Client: What is the starting design, and how does it sit?

The target is the flagellar FliJ protein from Jiulongibacter sediminis: MRKINQTKRLINTAKVLRDRKSELEQAQNEVEYFLDVLNDLKTKTIGDSQKSLKVARFVQEFHHFQRLIKRLLQEDNDLHHDIAEDAQEKAMVDTETFGDVRYFKSEMKDFEKNYKEYKYKFRTFVADFDYLSDKVA

The starting minibinder is: RRRRRLSESEREELARELEEAFEDLERRFERYKEDSDDDDDDDDEELEELLEEVIEALLFFIIHGVDVEDDEEFNRLYDRFWELYEEMVERMDR

Co-folded model of the target and the binder:
């Protein structure tokens, strides 16, 4: 294998990790914001048991996402260290590192799909809640 | 502490050096593009040399990325080198 091709693989692998880390950090910030919104909604839904139960369910699920994002961020950081060591010692990606990144990409694909679907569900709930709240006046 | 962290002033100085390197590489790549459009053929070796220099910069970011991961200026500079890298790779595939 040519040196340039080995180094290109290393660079491209590092880019995948960097892009996914940025995506996870954005998701982490989004979840924190959503939990803040839900905290406000807890107060505003006192006396409406159906809405209070939905708020509690969203809080529970976003805490699950928060834990998952934290685990994926740690995995990304660990793989980034492996790539940095490969770059410094070998100028090429180790086979085990490449396999671990491929698995991580699969985990990220599942996360992206599930998180996107759940965000849509949450945003729909908030929009519907605000619409009803405006009509009470 | 296994790896020494860069001080704020060390990070600022390094960012300036990397930006100067980027600007030099960008100028040389633009000149290369102008020359190869005129001649057509055997400029792959010149492009490969430019690509190797961009790769060296990207390797630096990979090796030291943990030390500067929160620094917005380093992240933007890494993105600029990456964009230059992608353009060079696309031109090689012509």
């Amino acid at each position: 294998m040519r040196k340039i091709n080995q180094t290109k693989r290393l660079i491209n692998t590092a880019k995948v990790l960097r892009d996914r880390k940025s995506e996870l950090e954005q998701a982490q910030n989004e979840v924190e914001y959503f939990l803040d919104v839900l905290n406000d909604l807890k107060t505003k839904t006192i006396g409406d048991s159906q809405k209070s139960l939905k708020v509690a369910r969203f809080v529970q699920e976003f805490h699950h996402f928060q834990r998952l994002i934290k685990r994926l961020l740690q995995e990304d950081n660990d793989l980034h260290h492996d790539i940095a060591e490969d770059a410094q010692e070998k100028a090429m990606v180790d086979t085990e590192t490449f396999g671990d990144v491929r698995y991580f990409k699969s985990e990220m694909k599942d996360f992206e799909k599930n998180y996107k679907e759940y965000k849509y569900k949450f945003r729909t709930f908030v929009a519907d809640f605000d619409y009803l709240s405006d009509k009470v006046a | 502490r296994r790896r020494r962290r860069l001080s704020e002033s060390e990070r600022e100085e390094l960012a300036r050096e990397l930006e100067e390197a980027f600007e030099d590489l960008e100028r040389r790549f633009e000149r290369y593009k102008e020359d190869s459009d005129d001649d057509d053929d055997d400029d792959d070796e010149e492009l490969e040399e430019l690509l190797e220099e961009v790769i060296e910069a990207l390797l630096f970011f990979i090796i030291h990325g943990v030390d500067v991961e929160d620094d917005e200026e380093f992240n933007r500079l890494y993105d600029r080198f990456w964009e230059l890298y992608e353009e060079m790779v696309e031109r090689m595939d012509r």

Consultant: All the structures here are computed, as is every verdict on whether a change helps binding, harms it or leaves it alone; nothing is measured. The binder's second and third helices lie against helical parts of the target. Binder L58, L59, I62, W82 and Y85 gather around target I11, while binder I63 rests on target A87 and Q88. Binder N75, Y78 and D79 meet target R18, and the loop residue E69 pairs with target K21. Each candidate alters the binder and is compared with the parent, the best design so far.

Client: What happens with I55→L, E69→D and D79→V?

Consultant: This candidate comes out behind in the prediction, with no dependable placement on the target. In the parent, I55 only grazes target T7, K8 and I11, while E69 and D79 form salt bridges to target K21 and R18. Aspartate shortens the first acid and valine removes the second, which may weaken the charge pairing.

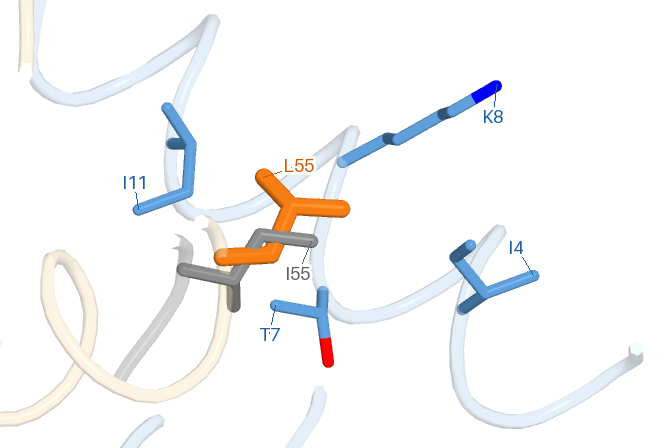
I55→L beside target I4, T7, K8 and I11, with the old side chain gray, the new one orange and target residues blue. Here and below, any dashes link polar atoms that lie close in one sampled model; the text counts only contacts that most of the models share.

Client: And E52→K, I63→T and Y85→F?

Consultant: The modelled interface deteriorates, and the binder's position becomes uncertain. Lysine reverses a charge at the edge, near target I4; threonine puts a smaller, polar group where I63 meets target A87 and Q88; phenylalanine keeps the ring that lies on target I11. Their effects cannot be separated.

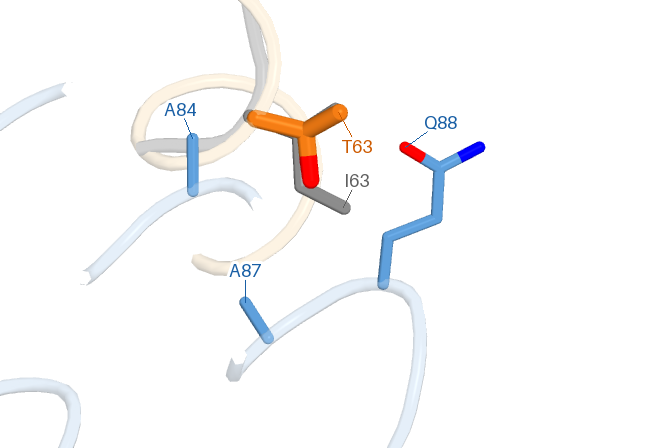
I63→T with target A84, A87 and Q88.

Client: How about L58→Y, L59→K and D79→G?

Consultant: It falls behind in the prediction, without a convincing pose. Both leucines cover target I11 in the parent, so added bulk and charge there could disturb a greasy patch. Glycine also gives up the salt bridge to target R18 and tends to loosen helices.

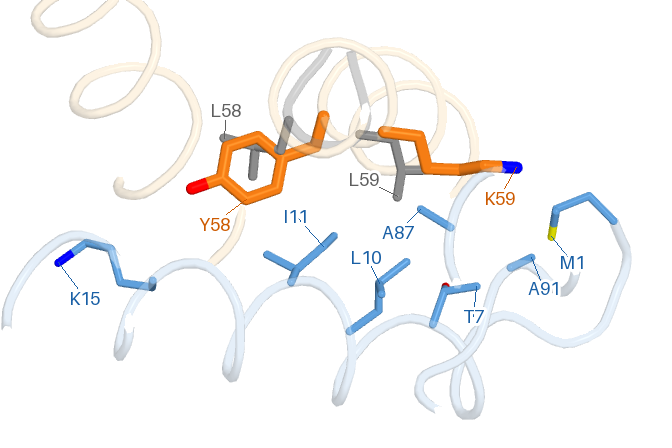
L59→K and L58→Y near target T7, L10 and I11.

Client: What do L58→A, E69→Q and D79→S do?

Consultant: The modelled interface worsens, and no reliable arrangement emerges. Alanine offers target I11 less surface, while glutamine and serine neutralize the partners of target K21 and R18. Lost packing, lost charge or both could be responsible.

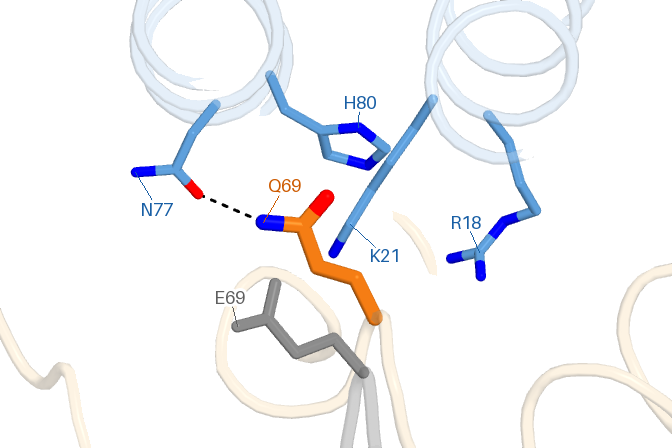
E69→Q with target R18, K21, N77 and H80.

Client: Suppose we take E52→R, L58→K and Y85→L.

Consultant: That comes out behind the parent in the prediction, with its docking unresolved. Two neighbours of target I11 change together, one becoming charged and the other losing its ring. The added positive charges may also suit this lysine-rich target helix poorly.

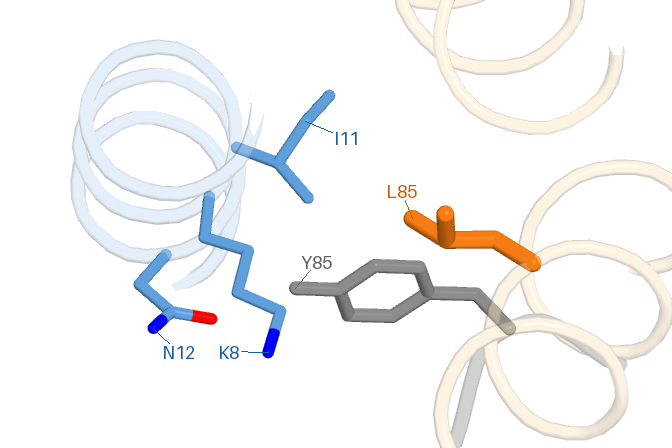
Y85→L beside target K8, I11 and N12.

Client: What about N75→Q, Y85→N and M92→E?

Consultant: The modelled interface deteriorates, leaving no trustworthy pose. N75 hydrogen-bonds to target R18, and a longer amide may not keep that geometry. Asparagine at 85 is a small, polar substitute for a ring against target I11. M92 scarcely reaches target K8 to begin with.

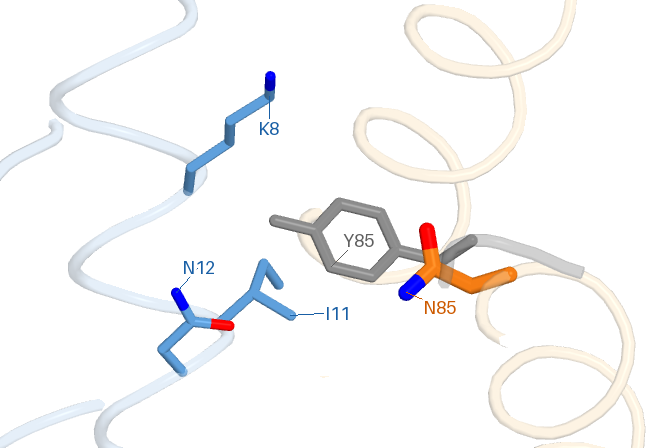
Y85→N beside target K8, I11 and N12.

Client: And E52→Q, I62→F and I63→K?

Consultant: In the prediction this one trails the parent and finds no settled position. I62 nestles among target L10, I11, A14 and I83, where a rigid ring may be too bulky. Lysine adds a charge beside target A87, while the change at 52 is peripheral.

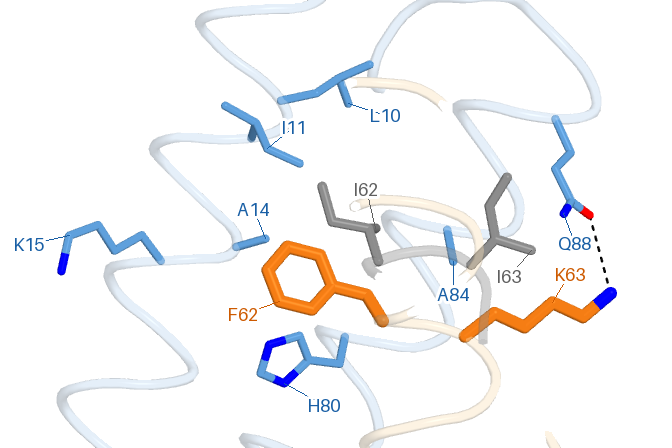
I62→F and I63→K among target L10, I11, A14, A84 and Q88.

Client: How do W82→R and Y85→Q fare?

Consultant: They come out behind in the prediction, and the placement is unreliable. Both original rings lie on target I11, with W82 also against target K15. Polar replacements probably cover the isoleucine poorly, and arginine could repel the lysine.

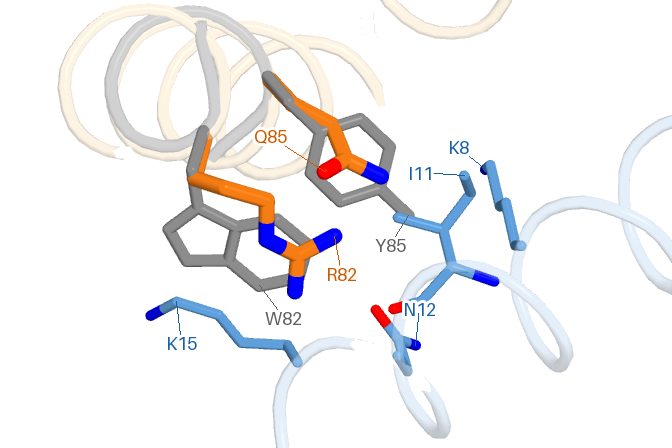
W82→R and Y85→Q, overlaid on the parent's pose, with target K8, I11, N12 and K15.

Client: What comes of L51→W, I55→R and I63→V?

Consultant: The modelled interface gets worse, with no credible pose. L51 and I55 only brush the target near K8, so their old contacts explain little. Large replacements might crowd that edge, and valine has less reach toward target A87 and Q88.

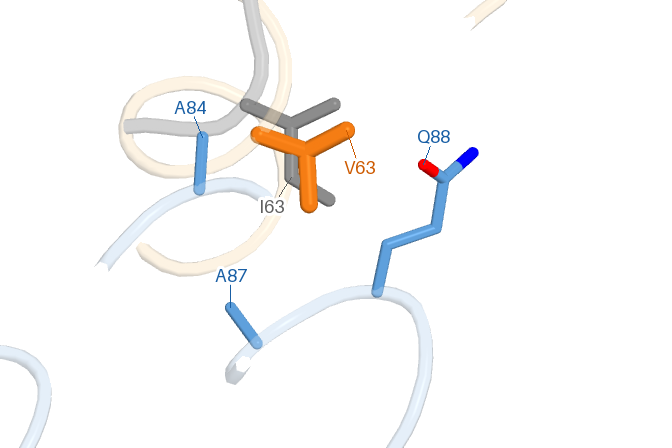
I63→V with target A84, A87 and Q88.

Client: And L58→F, I62→H and V66→I?

Consultant: This candidate comes out far behind in the prediction, lacking a dependable pose. Histidine brings a polar ring into the hydrophobic site around target L10, I11 and I83, a plausible mismatch. But the side chains meeting target I11 at 58 and target H81 at 66 also grow, so the cause is uncertain.

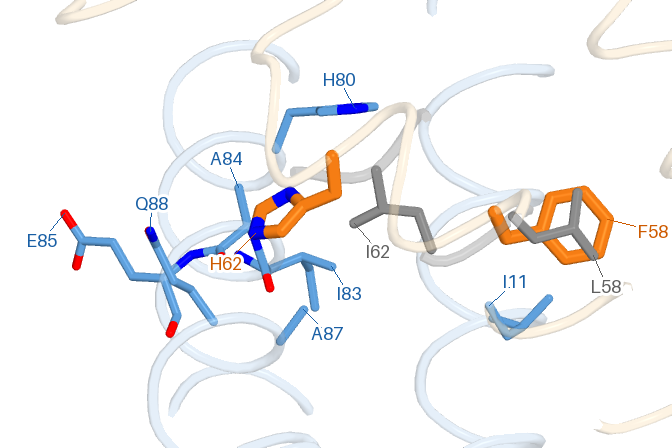
I62→H and L58→F, overlaid on the parent's pose, near target I11, H80, I83 and A87.

Client: What about I63→Q, Y78→W and M92→Y?

Consultant: The modelled interface holds about level, so the parent stays. Q63 keeps target Q88 but lets go of A87. W78 spans target K15 as well as R18, and Y92 reaches target I4. Binder L51 and I55 also settle on target I4, and binder V89 on target K8. Evidently a wider contact area need not improve the prediction.

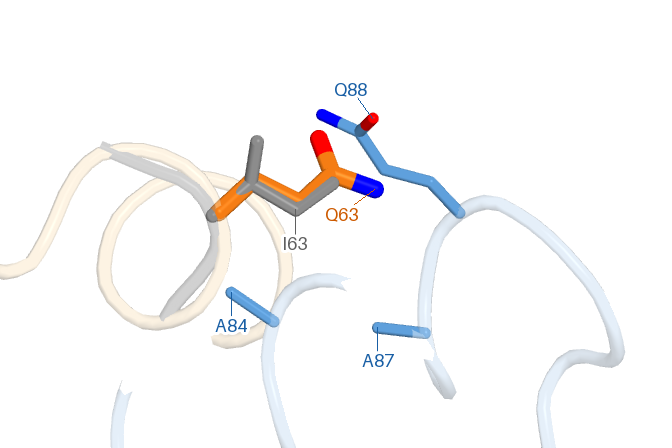
I63→Q with target A84, A87 and Q88.

Client: How about D35→N, W82→Y and V89→N?

Consultant: That comes out far ahead in the prediction and becomes the parent. Y82 retains the packing on target I11 and K15 with a smaller ring. Where valine hardly reached target K8, N89 lies against it and forms a hydrogen bond, as an amide oxygen readily does with lysine. Binder I55 also gains target I4. The new bond is an appealing explanation, but it is not isolated, and even N35, with no lasting target contact, might contribute.

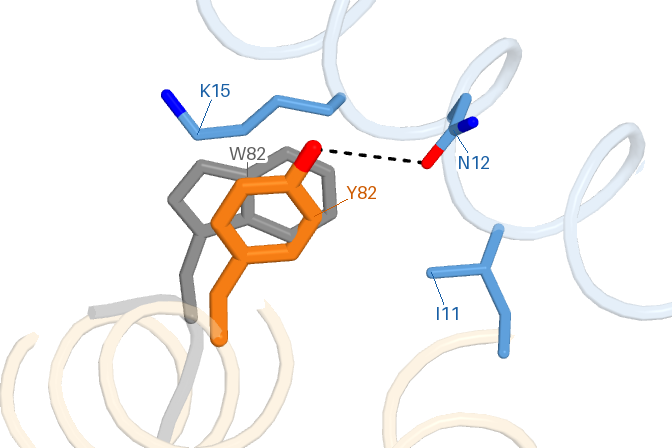
W82→Y with target I11, N12 and K15.

Client: From there, what do I62→L and V66→F do?

Consultant: The modelled interface improves, and both are carried forward. L62 leaves target I11, keeps L10, A14 and I83, and adds H80, A84 and A87. F66 loses valine's contact with target H80 and H81, yet neighbouring binder D67 now hydrogen-bonds to target R18 and H80, so a rearranged loop may be the benefit. The salt bridge from binder E69 to target K21 disappears, suggesting it is dispensable here.

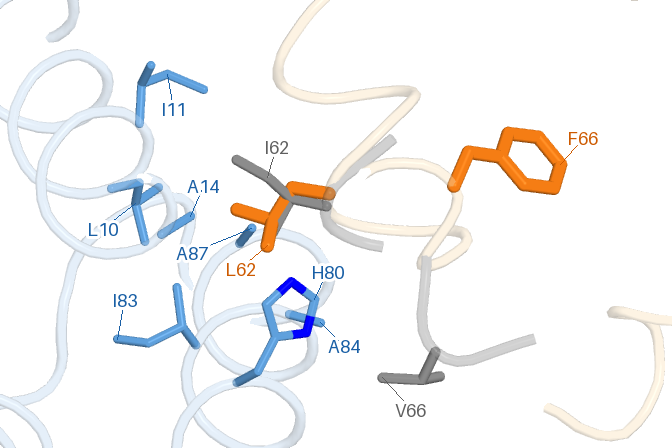
I62→L and V66→F, with target L10, I11, A14, H80, I83, A84 and A87.

Client: And I55→M, L62→I and Y85→F?

Consultant: This candidate moves ahead in the prediction and is the new parent. Flexible M55 extends the packing from target I4 and T7 to K8 and I11. Restored I62 regains target I11 while leaving H80, A84 and A87. F85 stays on target K8 and I11; the hydrogen bond from Y85 to target N12 goes, but binder Y82 now supplies one. Fuller burial of target I11 may explain the gain. Y85→F also appeared in a candidate that fell behind, so its company seems to matter.

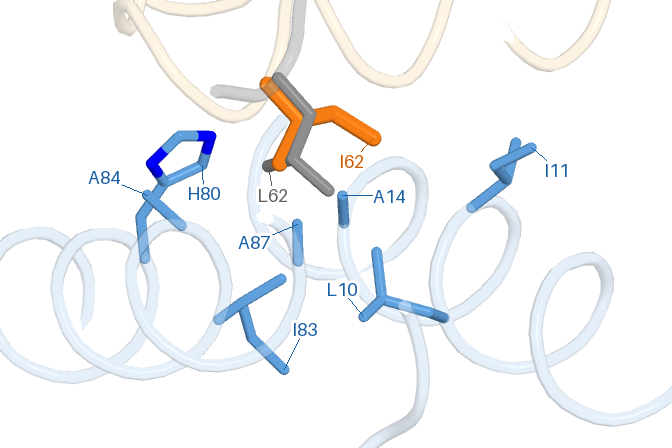
L62→I with target L10, I11, A14, H80, I83, A84 and A87.

Client: What happens with E48→Y, F85→L and M92→Q?

Consultant: The modelled interface deteriorates sharply. Y48 reaches target M1 and I4, and Q92 hydrogen-bonds to target K8, but L85 keeps only target I11. Packing is also lost between binder N89 and target K8, binder I62 and target L10, and binder Y78 and target K15, although binder L59 picks up target L10. New contacts at the rim apparently cannot repay a looser centre.

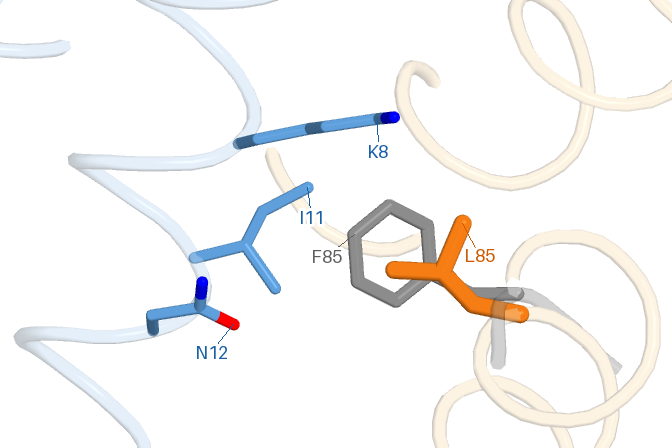
F85→L beside target K8, I11 and N12.

Client: And L51→A, L58→A and F85→L?

Consultant: It lands far behind in the prediction, and the binder shifts. A51 remains marginal and A58 still touches target I11, but L85 slides off that residue onto target I4, T7 and K8. Binder M55 loses target K8 and I11, and binder L59 moves from target T7 to A87 and A91. The larger side chains probably help hold the helices in register.

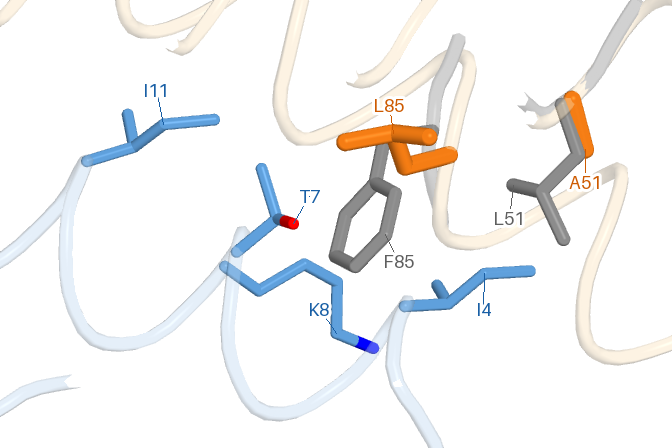
F85→L and L51→A near target I4, T7, K8 and I11, with the old binder overlaid on the new pose.

Client: What about M55→W and Y82→D?

Consultant: The modelled interface deteriorates badly, with no reliable pose left. Tryptophan may not fit where methionine lies along target I4, T7, K8 and I11. Aspartate removes the ring covering target I11 and K15 and is probably too short to keep the bond to N12, whatever its attraction to lysine.

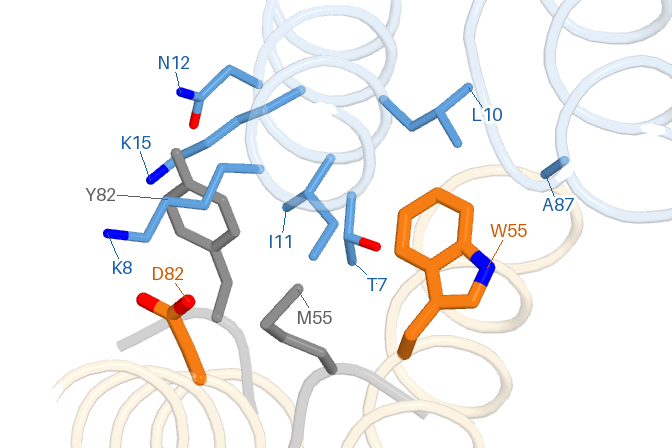
M55→W and Y82→D near target T7, K8, I11, N12 and K15.

Client: How do L51→R, G65→P and F85→D fare?

Consultant: They come out far behind in the prediction, and the docking is uncertain. Aspartate puts a charge where F85 covers target I11. L51 and G65 make only glancing contact, but arginine could repel target K8, and proline could distort the loop near target H80.

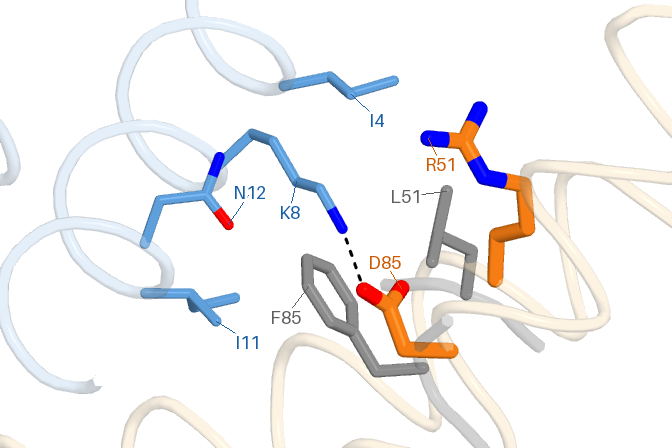
F85→D and L51→R with target I4, K8, I11 and N12.

Client: And L59→A, V68→I and N75→A?

Consultant: The modelled interface worsens greatly. A59 loses target T7 and merely grazes L10. I68 keeps the backbone hydrogen bond to target K21 and the packing on H80, but leaves R18, while A75 loses its hydrogen bond to that same arginine. Binder Y78 and Y82 also lose their links to target K15 and N12, respectively. A weaker hold around target R18 may contribute, and the new contact between binder E52 and target I4 does not compensate.

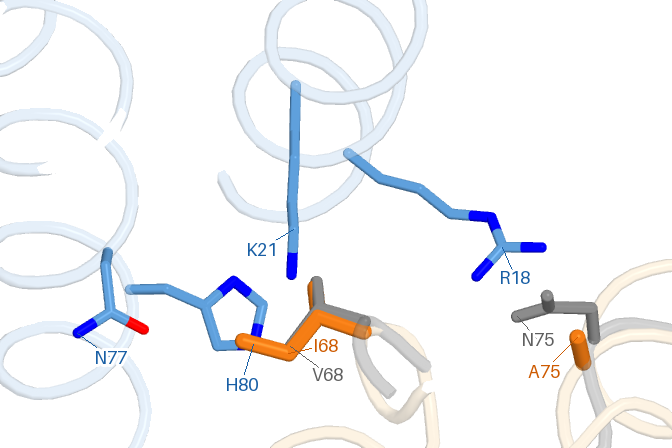
V68→I and N75→A with target R18, K21, N77 and H80.

Client: Which design is best overall?

Consultant: The one carrying D35→N, I55→M, V66→F, W82→Y, Y85→F and V89→N. It comes out far ahead of the start in the prediction, with a confidently modelled interface.

Its sequence is: RRRRRLSESEREELARELEEAFEDLERRFERYKENSDDDDDDDDEELEELLEEVMEALLFFIIHGFDVEDDEEFNRLYDRFYELFEEMNERMDR

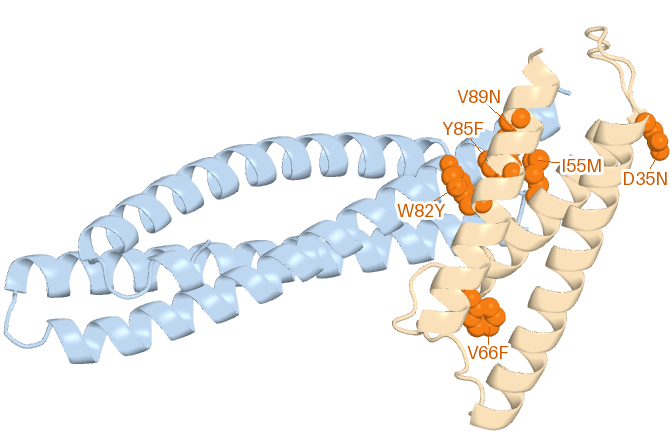
The final complex, with the target pale blue, the binder pale orange and side chains that differ from the start as orange spheres.

Client: So what does this target want from a binder?

Consultant: The predictions favor a close hydrophobic cover around target I11 and its neighbours: methionine at binder 55, leucines at 58 and 59, isoleucine or leucine at 62, and rings at 82 and 85. Tyrosine at 82 can also bond to target N12, and asparagine at 89 suits target K8.

Around target R18, they favor keeping binder N75, an aromatic at 78, the acid at 79, and D67 and V68 in the loop. Binder D67 and R3 also bond to target H80, binder R1 pairs with target E85, and binder I63 rests on target A87 and Q88.

They argue against charged or small polar groups beside target I11, oversized rings at binder 55, 58 or 62, shrinking 58, 59 or 85, and trading central packing for contacts at the rim. Since every candidate combines changes, these are inferences about patterns, and no single substitution is proven.